A minibinder against the esterase Rv1847/MT1895

The binder covers a patch of the bacterial esterase Rv1847/MT1895 made of a helix face, the exposed edge of a neighbouring strand and nearby loops. It is a 66-residue minibinder built around five strands. All structures and binding outcomes here are computed estimates, and none has been measured.

Target sequence: MGGLAAAASAAGIVNGGVYCTIIETLASVGGGVWFGDRGHVVGVNNNTDFLRAVREGSLRGVATPIHQGRSQQLWQVQITDEQDRLVARGQVRLQNLTADGAAKA

Starting binder: MRVELELKFDPKKNKFTIVAVYIDDEKDPKPFRFKFEEEDGNYFLLVYRLDKDGNFKLIRKFKFSQ

The predicted pose of the binder on its target:
């Protein structure tokens, strides 16, 4: 079973792969939105820490930029539970890829 | 800029569902629209952007499950 809740382990705890996916997605959405119609972004590094086991309730993921440059971006993402406790965090490095220069960097 | 994703646990199905996406505290802000899609047991977040002609175009599709 591959859903976010369905990715829970046999102990009923959301597994780390789910957090990695959420973190990559949030950073990519933010980076892609910021880069806009200049092209698209691809993730080139994802470093995620798993901090608290979660078995119940809602999750909230928040992505903010650390650096948004010409060639690359660095985003941080925090995932919290209903009590605003940090359950996972990560950093994602994105490579900006311009649409008009697809054949070159 | 600040991007938020709010997920709610469905205890009956032991699954998360997408509740909301915010950019700078604005839910589903123009020019963006977000849609949750379930396909073959996988969950996807679709991101659409309003183009100059007034049409929403799919710009990214993120897979949430294996």
């Amino acid at each position: 079973m591959g859903g976010l809740a369905a990715a829970a382990s046999a102990a009923g705890i959301v597994n780390g792969g789910v957090y990695c996916t959420i973190i990559e997605t949030l950073a990519s959405v933010g980076g892609g939105v910021w880069f806009g119609d200049r092209g698209h972004v691809v993730g080139v590094n994802n470093n995620t820490d798993f901090l608290r086991a979660v078995r119940e309730g809602s999750l909230r993921g928040v992505a903010t930029p650390i650096h948004q440059g010409r060639s690359q971006q660095l985003w941080q993402v925090q995932i919290t539970d209903e009590q605003d406790r940090l359950v996972a965090r990560g950093q994602v490095r994105l490579q900006n890829l311009t649409a008009d220069g697809a054949a070159k960097a | 800029m600040r991007v938020e994703l709010e997920l709610k646990f469905d205890p009956k199905k032991n699954k998360f569902t997408i509740v909301a996406v915010y950019i700078d505290d604005e839910k589903d802000p123009k020019p963006f629209r977000f849609k949750f899609e379930e396909e073959d047991g996988n969950y996807f977040l679709l991101v659409y952007r309003l183009d100059k002609d007034g049409n929403f175009k799919l710009i990214r599709k993120f897979k949430f499950s294996q």

Each step alters the best design so far and is compared with it. Residues belong to the binder unless marked as the target's.

Q: In the first strand, L7 rests on target I22 and pairs its backbone with target L59. F34 touches target V29, and K15 has no steady contact. What does L7K + K15I + F34Y do?

A: It comes out far behind in the prediction, with no reliable placement on the target. A charge beside greasy I22 is a plausible cause, though the changes cannot be separated.

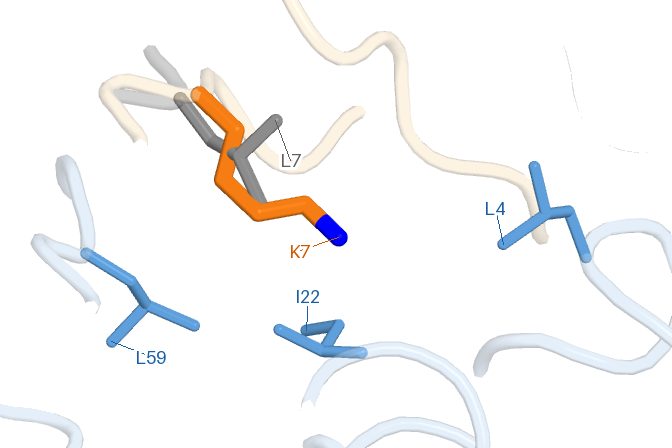
L7K near target I22 and L59, with the old side chain gray, the new one orange and target residues blue. Dashes in these pictures mark polar contacts in a single prediction; some don't hold up in repeat predictions, and the text doesn't count them.

Q: R2 lies on target V62 and T64, near the like-charged target R60, while F32 meets target V33. With L7 still on target I22, how does R2M + L7Y + F32M fare?

A: It ranks far lower, and its pose is uncertain. Tyrosine may be too bulky or polar at position 7, but either methionine could contribute.

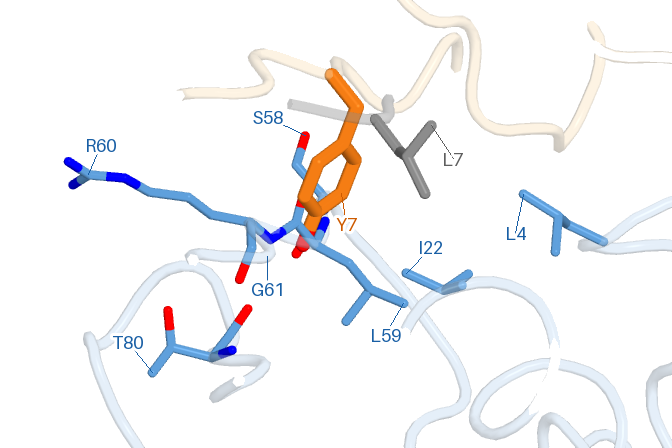
L7Y laid onto the earlier design's pose, near target I22, L59 and R60.

Q: What if L7R alone replaces the leucine against target I22?

A: Predicted affinity is lower, again without a dependable pose. This isolates position 7 and suggests that its nonpolar surroundings accommodate a charge poorly.

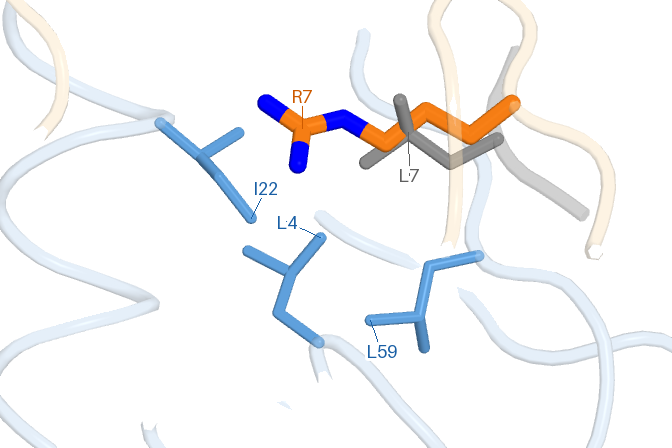
L7R with target L4, I22 and L59.

Q: M1 nestles against target G30, V33, W34 and W75. F9 pairs with the backbone of target G57, and F34 touches target V29. What follows from M1N + F9Y + F34Y?

A: The variant is inferior by the score and cannot be placed with confidence. All three changes add polarity, and asparagine seems ill suited to the tryptophans, but the blame is shared.

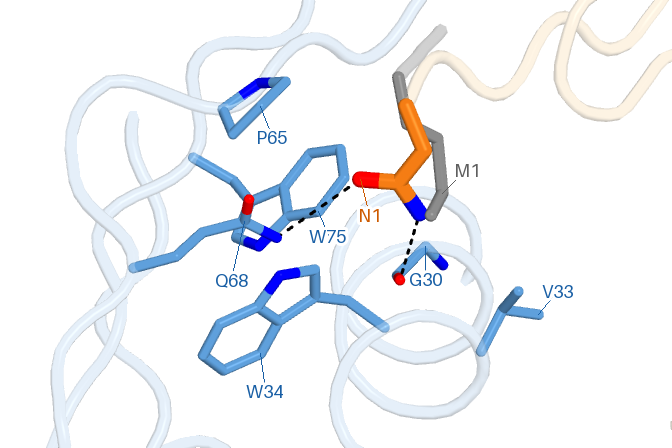
M1N with target V33, W34 and W75.

Q: F62, in the fifth strand, covers target helix residues T25, S28 and V29. How does F62M compare?

A: It ranks about level and is not kept. Methionine touches target E24 and S28 instead, so the ring appears dispensable.

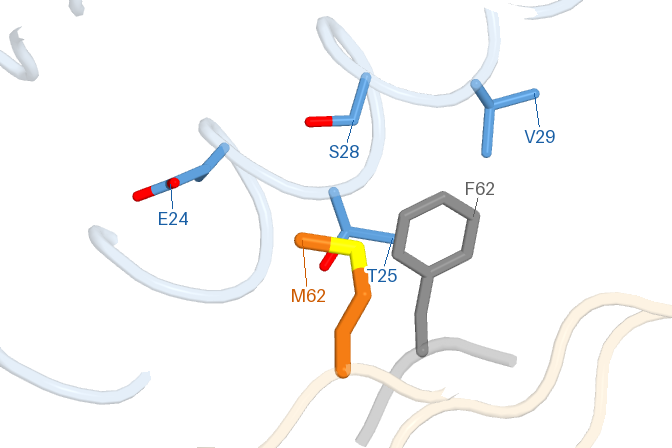
F62M beside target E24, T25, S28 and V29.

Q: In the first strand, V3 touches target L26, L7 meets target I22, and K8 grazes target S58. What about V3L + L7M + K8R?

A: This design is predicted to bind more tightly and is carried forward. L3 also reaches target V29, M7 adds target L59, and both keep their backbone pairing, while R8 only brushes the surface. Longer nonpolar side chains probably fill the space between helix and strand better.

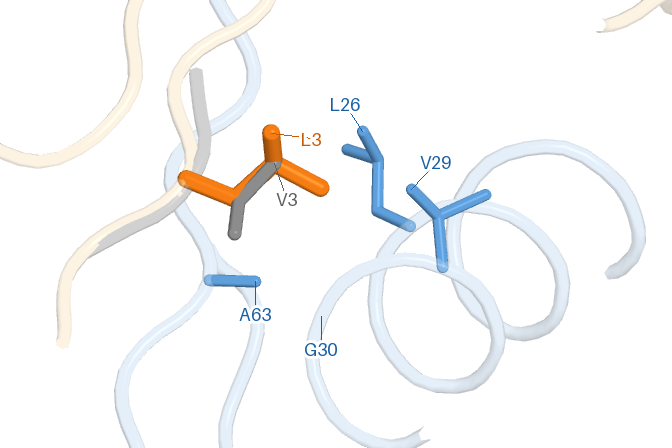
V3L with target L26, V29, G30 and A63.

Q: F9 now lies on target V14 and R55, F34 on target V29, and Y43 on target G3. What does F9M + F34Y + Y43F bring?

A: It ranks lower, with no trustworthy pose. F34Y has appeared in several setbacks, but never alone, and losing the ring at position 9 could matter as much.

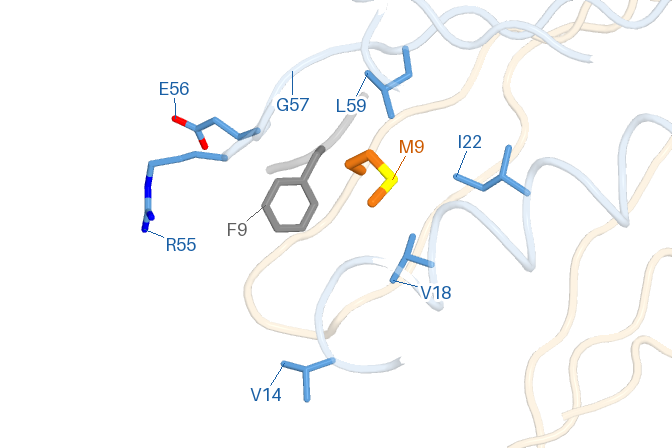
F9M near target V14, R55 and G57.

Q: F32, in the third strand, leans on target V33. How does F32M do by itself?

A: It falls behind in the prediction. Methionine hardly reaches V33, and a new contact between V47 and target V29 does not compensate. The broad ring likely covers this end of the helix better.

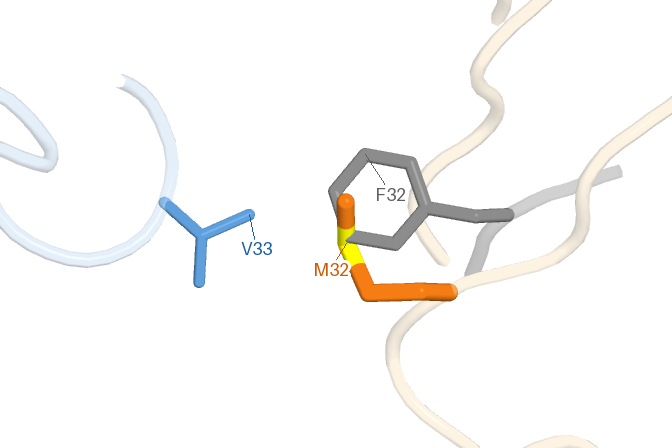
F32M beside target V33.

Q: Loop residue P11 touches target E56, Y43 touches target G3, and F62 covers target T25, S28 and V29. What is the effect of P11E + Y43R + F62L?

A: Predicted affinity is far lower, and the binder finds no convincing position. Glutamate might repel target E56, though that remains a guess.

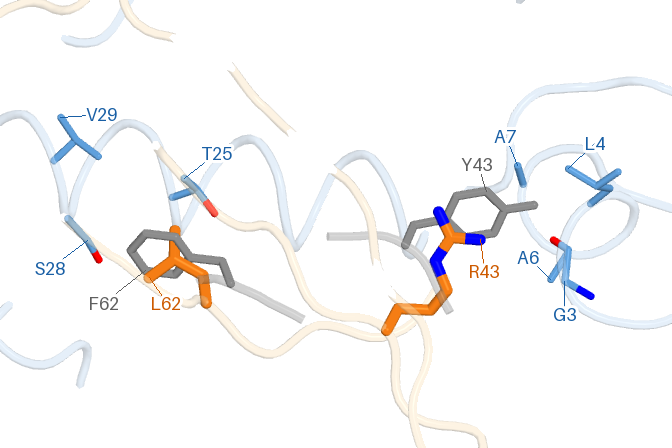
F62L and Y43R laid onto the earlier design's pose, near target G3, T25, S28 and V29.

Q: And P11G alone, replacing the proline against target E56?

A: It comes out far ahead in the prediction and is kept. G11 forms a backbone hydrogen bond with target R55. R8 now bonds to target S58, F9 reaches target I13, and Q66 bonds to that residue's backbone. Glycine has the amide hydrogen that proline lacks, and its flexibility probably lets the loop settle.

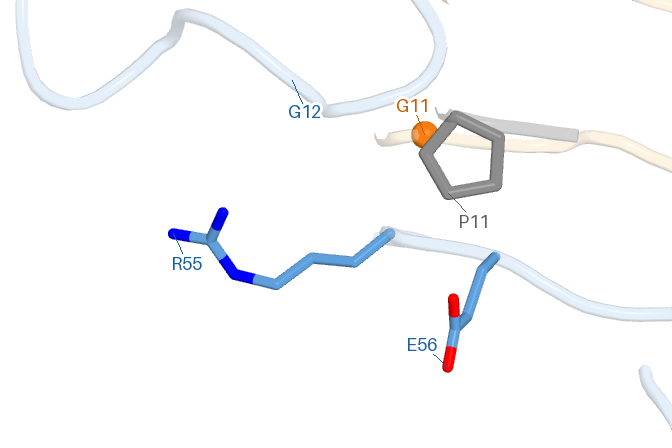
P11G with target G12, R55 and E56.

Q: E4 forms a salt bridge with target R60, R8 bonds to target S58, and S65 skims target N15 and V18. How does E4M + R8E + S65G rank?

A: It ranks far lower. M4 lies on target R60 and V62 without the bridge, E8 loses the hydrogen bond, and Q66 lets go of the target backbone. D10 also sits near the like-charged target E56. These polar losses and repulsion may add up.

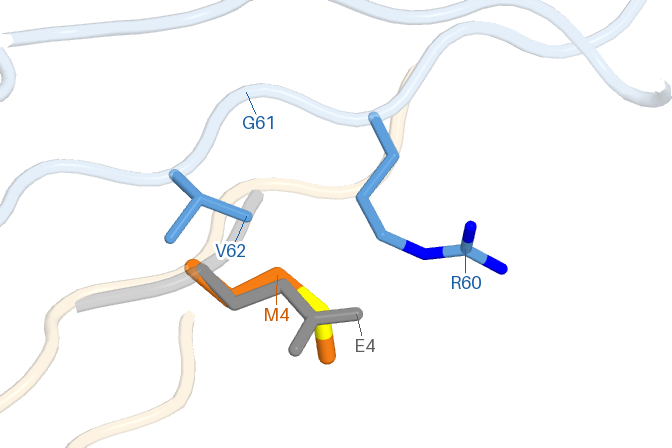
E4M with target R60, G61 and V62.

Q: E4 pairs with target R60, V47 touches target V29, and F62 now spans target T21, E24 and T25. What happens with E4Y + V47W + F62M?

A: The design is predicted to bind more weakly. W47 spreads over target V29, G32 and V33, but Y4 cannot form the salt bridge and M62 retains only target T25. The added bulk apparently does not repay those losses.

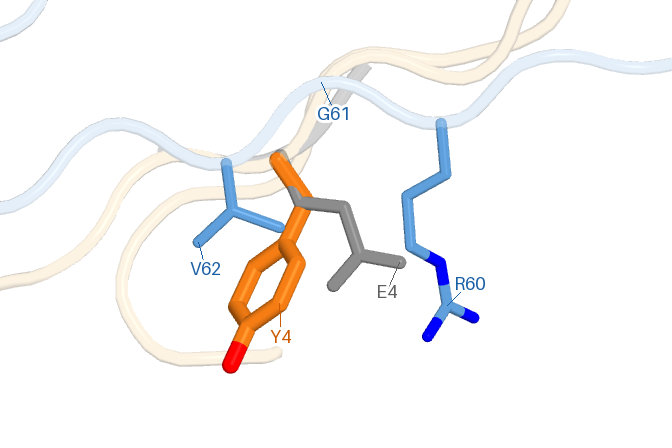
E4Y with target R60, G61 and V62.

Q: F9 sits among target G12, I13, V14 and R55, F16 touches target V14 and V18, and E4 bridges to target R60. What of E4Q + F9Y + F16M?

A: It is inferior by the score. Y9 gains a hydrogen bond to the backbone of target G12, but Q4 reduces the salt bridge to a hydrogen bond. M16 trades target V18 for target L59, and Q66 loses its backbone bonds. No single cause stands out.

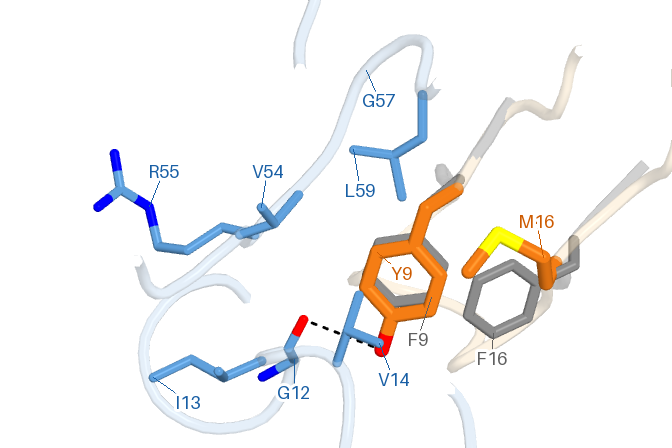
F9Y and F16M with target G12, V14, R55 and L59.

Q: M1 meets the target's W34 and W75, F9 lies on its V14 loop, and G11 bonds to its R55. Where does M1H + F9L + G11S land?

A: It lands far behind in the prediction, without a reliable pose. Serine may restrict the loop, although the smaller L9 and more polar H1 are also suspects.

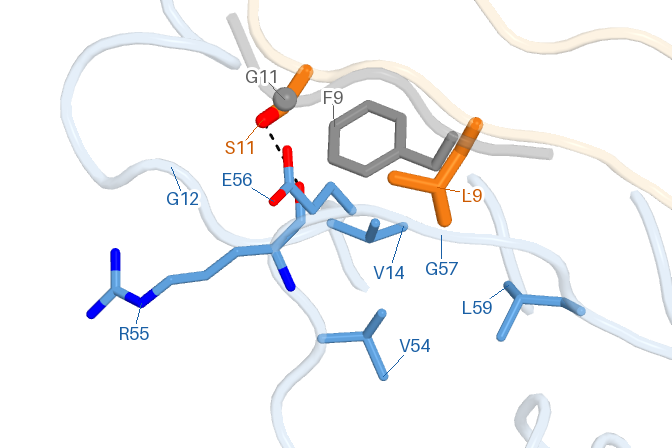
F9L and G11S near target V14, R55 and E56.

Q: R2 touches target V62 and T64, with F9 and G11 still against target R55. How does R2W + F9M + G11Q fare?

A: Predicted affinity is far lower, and placement is again uncertain. As in the previous step, the ring at 9 and the glycine at 11 go together, so their roles stay entangled.

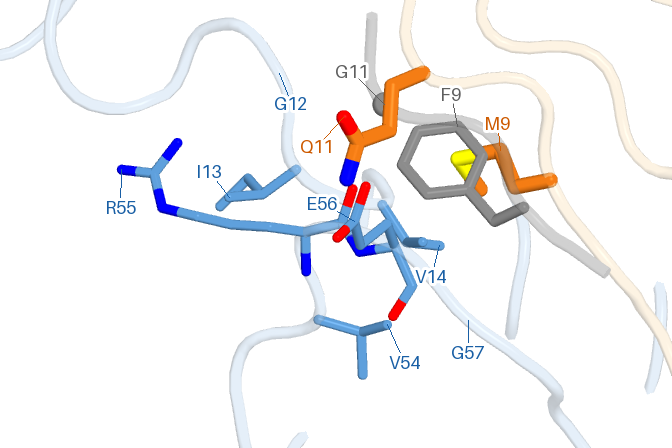
F9M and G11Q laid onto the earlier design's pose, near target V14, R55 and E56.

Q: R60 touches target S28 and bonds to the backbone of target V41. F62 covers target T21, E24 and T25, and Q66 bonds to the backbone of target I13 and N15. What does R60I + F62R + Q66N do?

A: It ranks higher and becomes the best design so far. I60 rests on target T25, R62 hydrogen-bonds to target T25 and S28, and N66 preserves the backbone bonds. Arginine plausibly suits this hydroxyl-bearing side of the helix, though it is not tested alone.

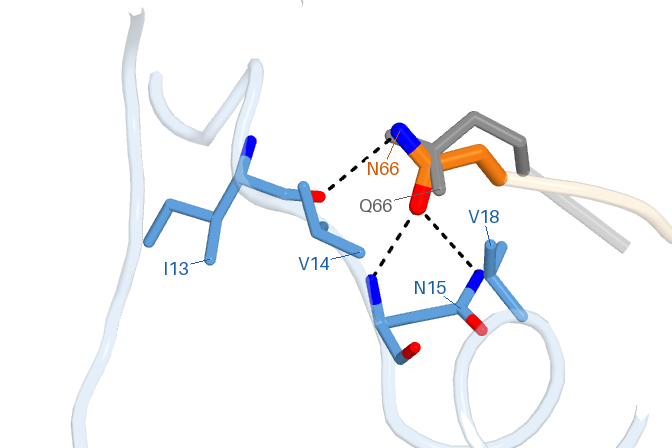
Q66N with target I13, V14, N15 and V18.

Q: F9 contacts target G12, I13, V14 and R55. How does F9W compare?

A: It is predicted to bind more weakly. W9 bonds to the backbone of target G12 and R55 but leaves target I13. N66 loses its bond to I13, and L45 comes off target T21. The larger ring may shift its neighbours.

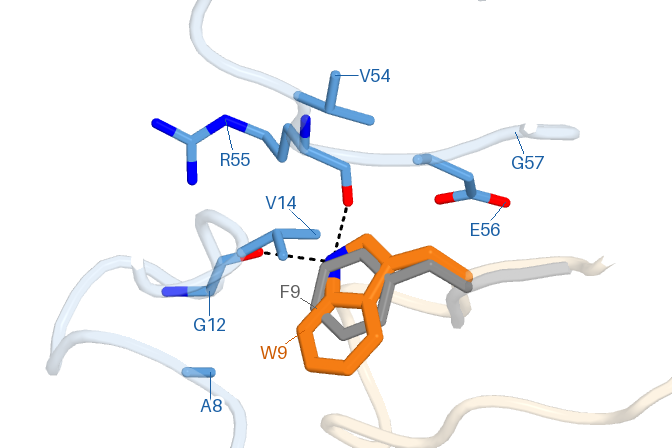
F9W with target G12, V14, V54 and R55.

Q: L3 touches target L26 and V29, F36 rests on target I22, and R62 bonds to target T25 and S28. What results from L3A + F36P + R62K?

A: The variant is far inferior by the score. A3 no longer reaches V29, P36 makes no steady contact, and K62 swaps the hydrogen bonds for a salt bridge with target E24. Lost nonpolar packing and a proline within a strand are likely costs.

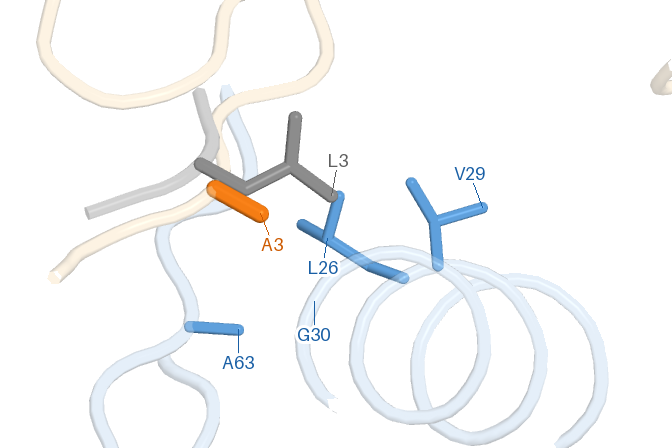
L3A with target L26, V29, G30 and A63.

Q: F9 lies against the target's V14 loop, N14 has no steady contact, and F64 touches target V18 and T21. What about F9W + N14R + F64Y?

A: It comes out ahead in the prediction and is kept. W9 again bonds to the backbone of target G12 and R55, R14 bonds to that of target A11 and I13, and Y64 keeps the same partners. N66 loses its backbone bonds. Since F9W alone ranks lower, the gain seems to need at least one companion change, perhaps R14 gripping the loop that N66 releases.

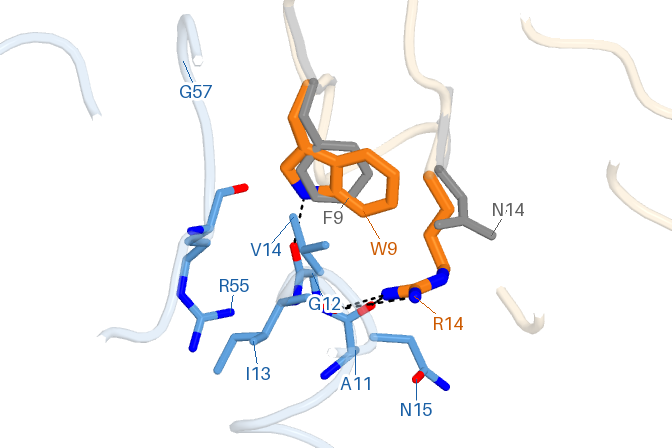
F9W and N14R with target A11, G12, I13 and R55.

This design is the overall best, ranking far above the start with a confidently predicted interface. It carries V3L + L7M + K8R + F9W + P11G + N14R + R60I + F62R + F64Y + Q66N.

Final binder: MRLELEMRWDGKKRKFTIVAVYIDDEKDPKPFRFKFEEEDGNYFLLVYRLDKDGNFKLIIKRKYSN

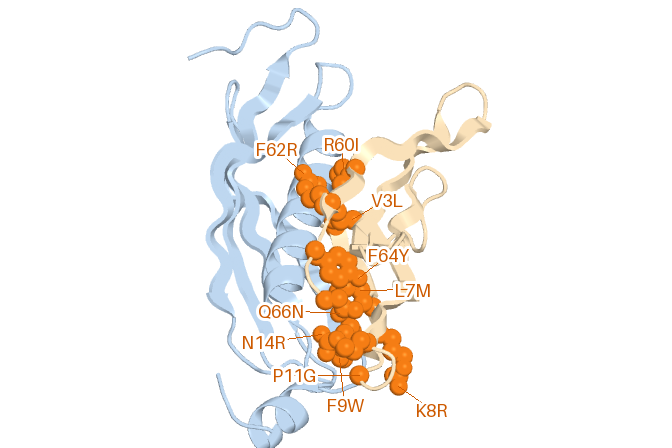
The final complex, with the target pale blue, the binder pale orange and side chains that differ from the start as orange spheres.

The predictions favor a first strand that pairs through positions 3, 5, 7 and 9 with target A63, G61, L59 and G57. Nonpolar side chains at 3, 5 and 7 cover target L26, V29 and I22, while M1 and phenylalanines at 32, 34 and 36 extend that cover along the helix. At the target's loops, they favor glycine at 11 and an aromatic ring at 9, with tryptophan helping only alongside R14 and Y64. On the helix's polar side, the favored combination has I60 beside a hydrogen-bonding R62.

The clearest things to avoid, by prediction, are a positive charge at 7, proline at 11 and methionine in place of F32. More tentatively, since the evidence comes from combined changes, the predictions favor keeping E4 near target R60 and avoiding a small residue at 3, tyrosine at 34 or proline at 36.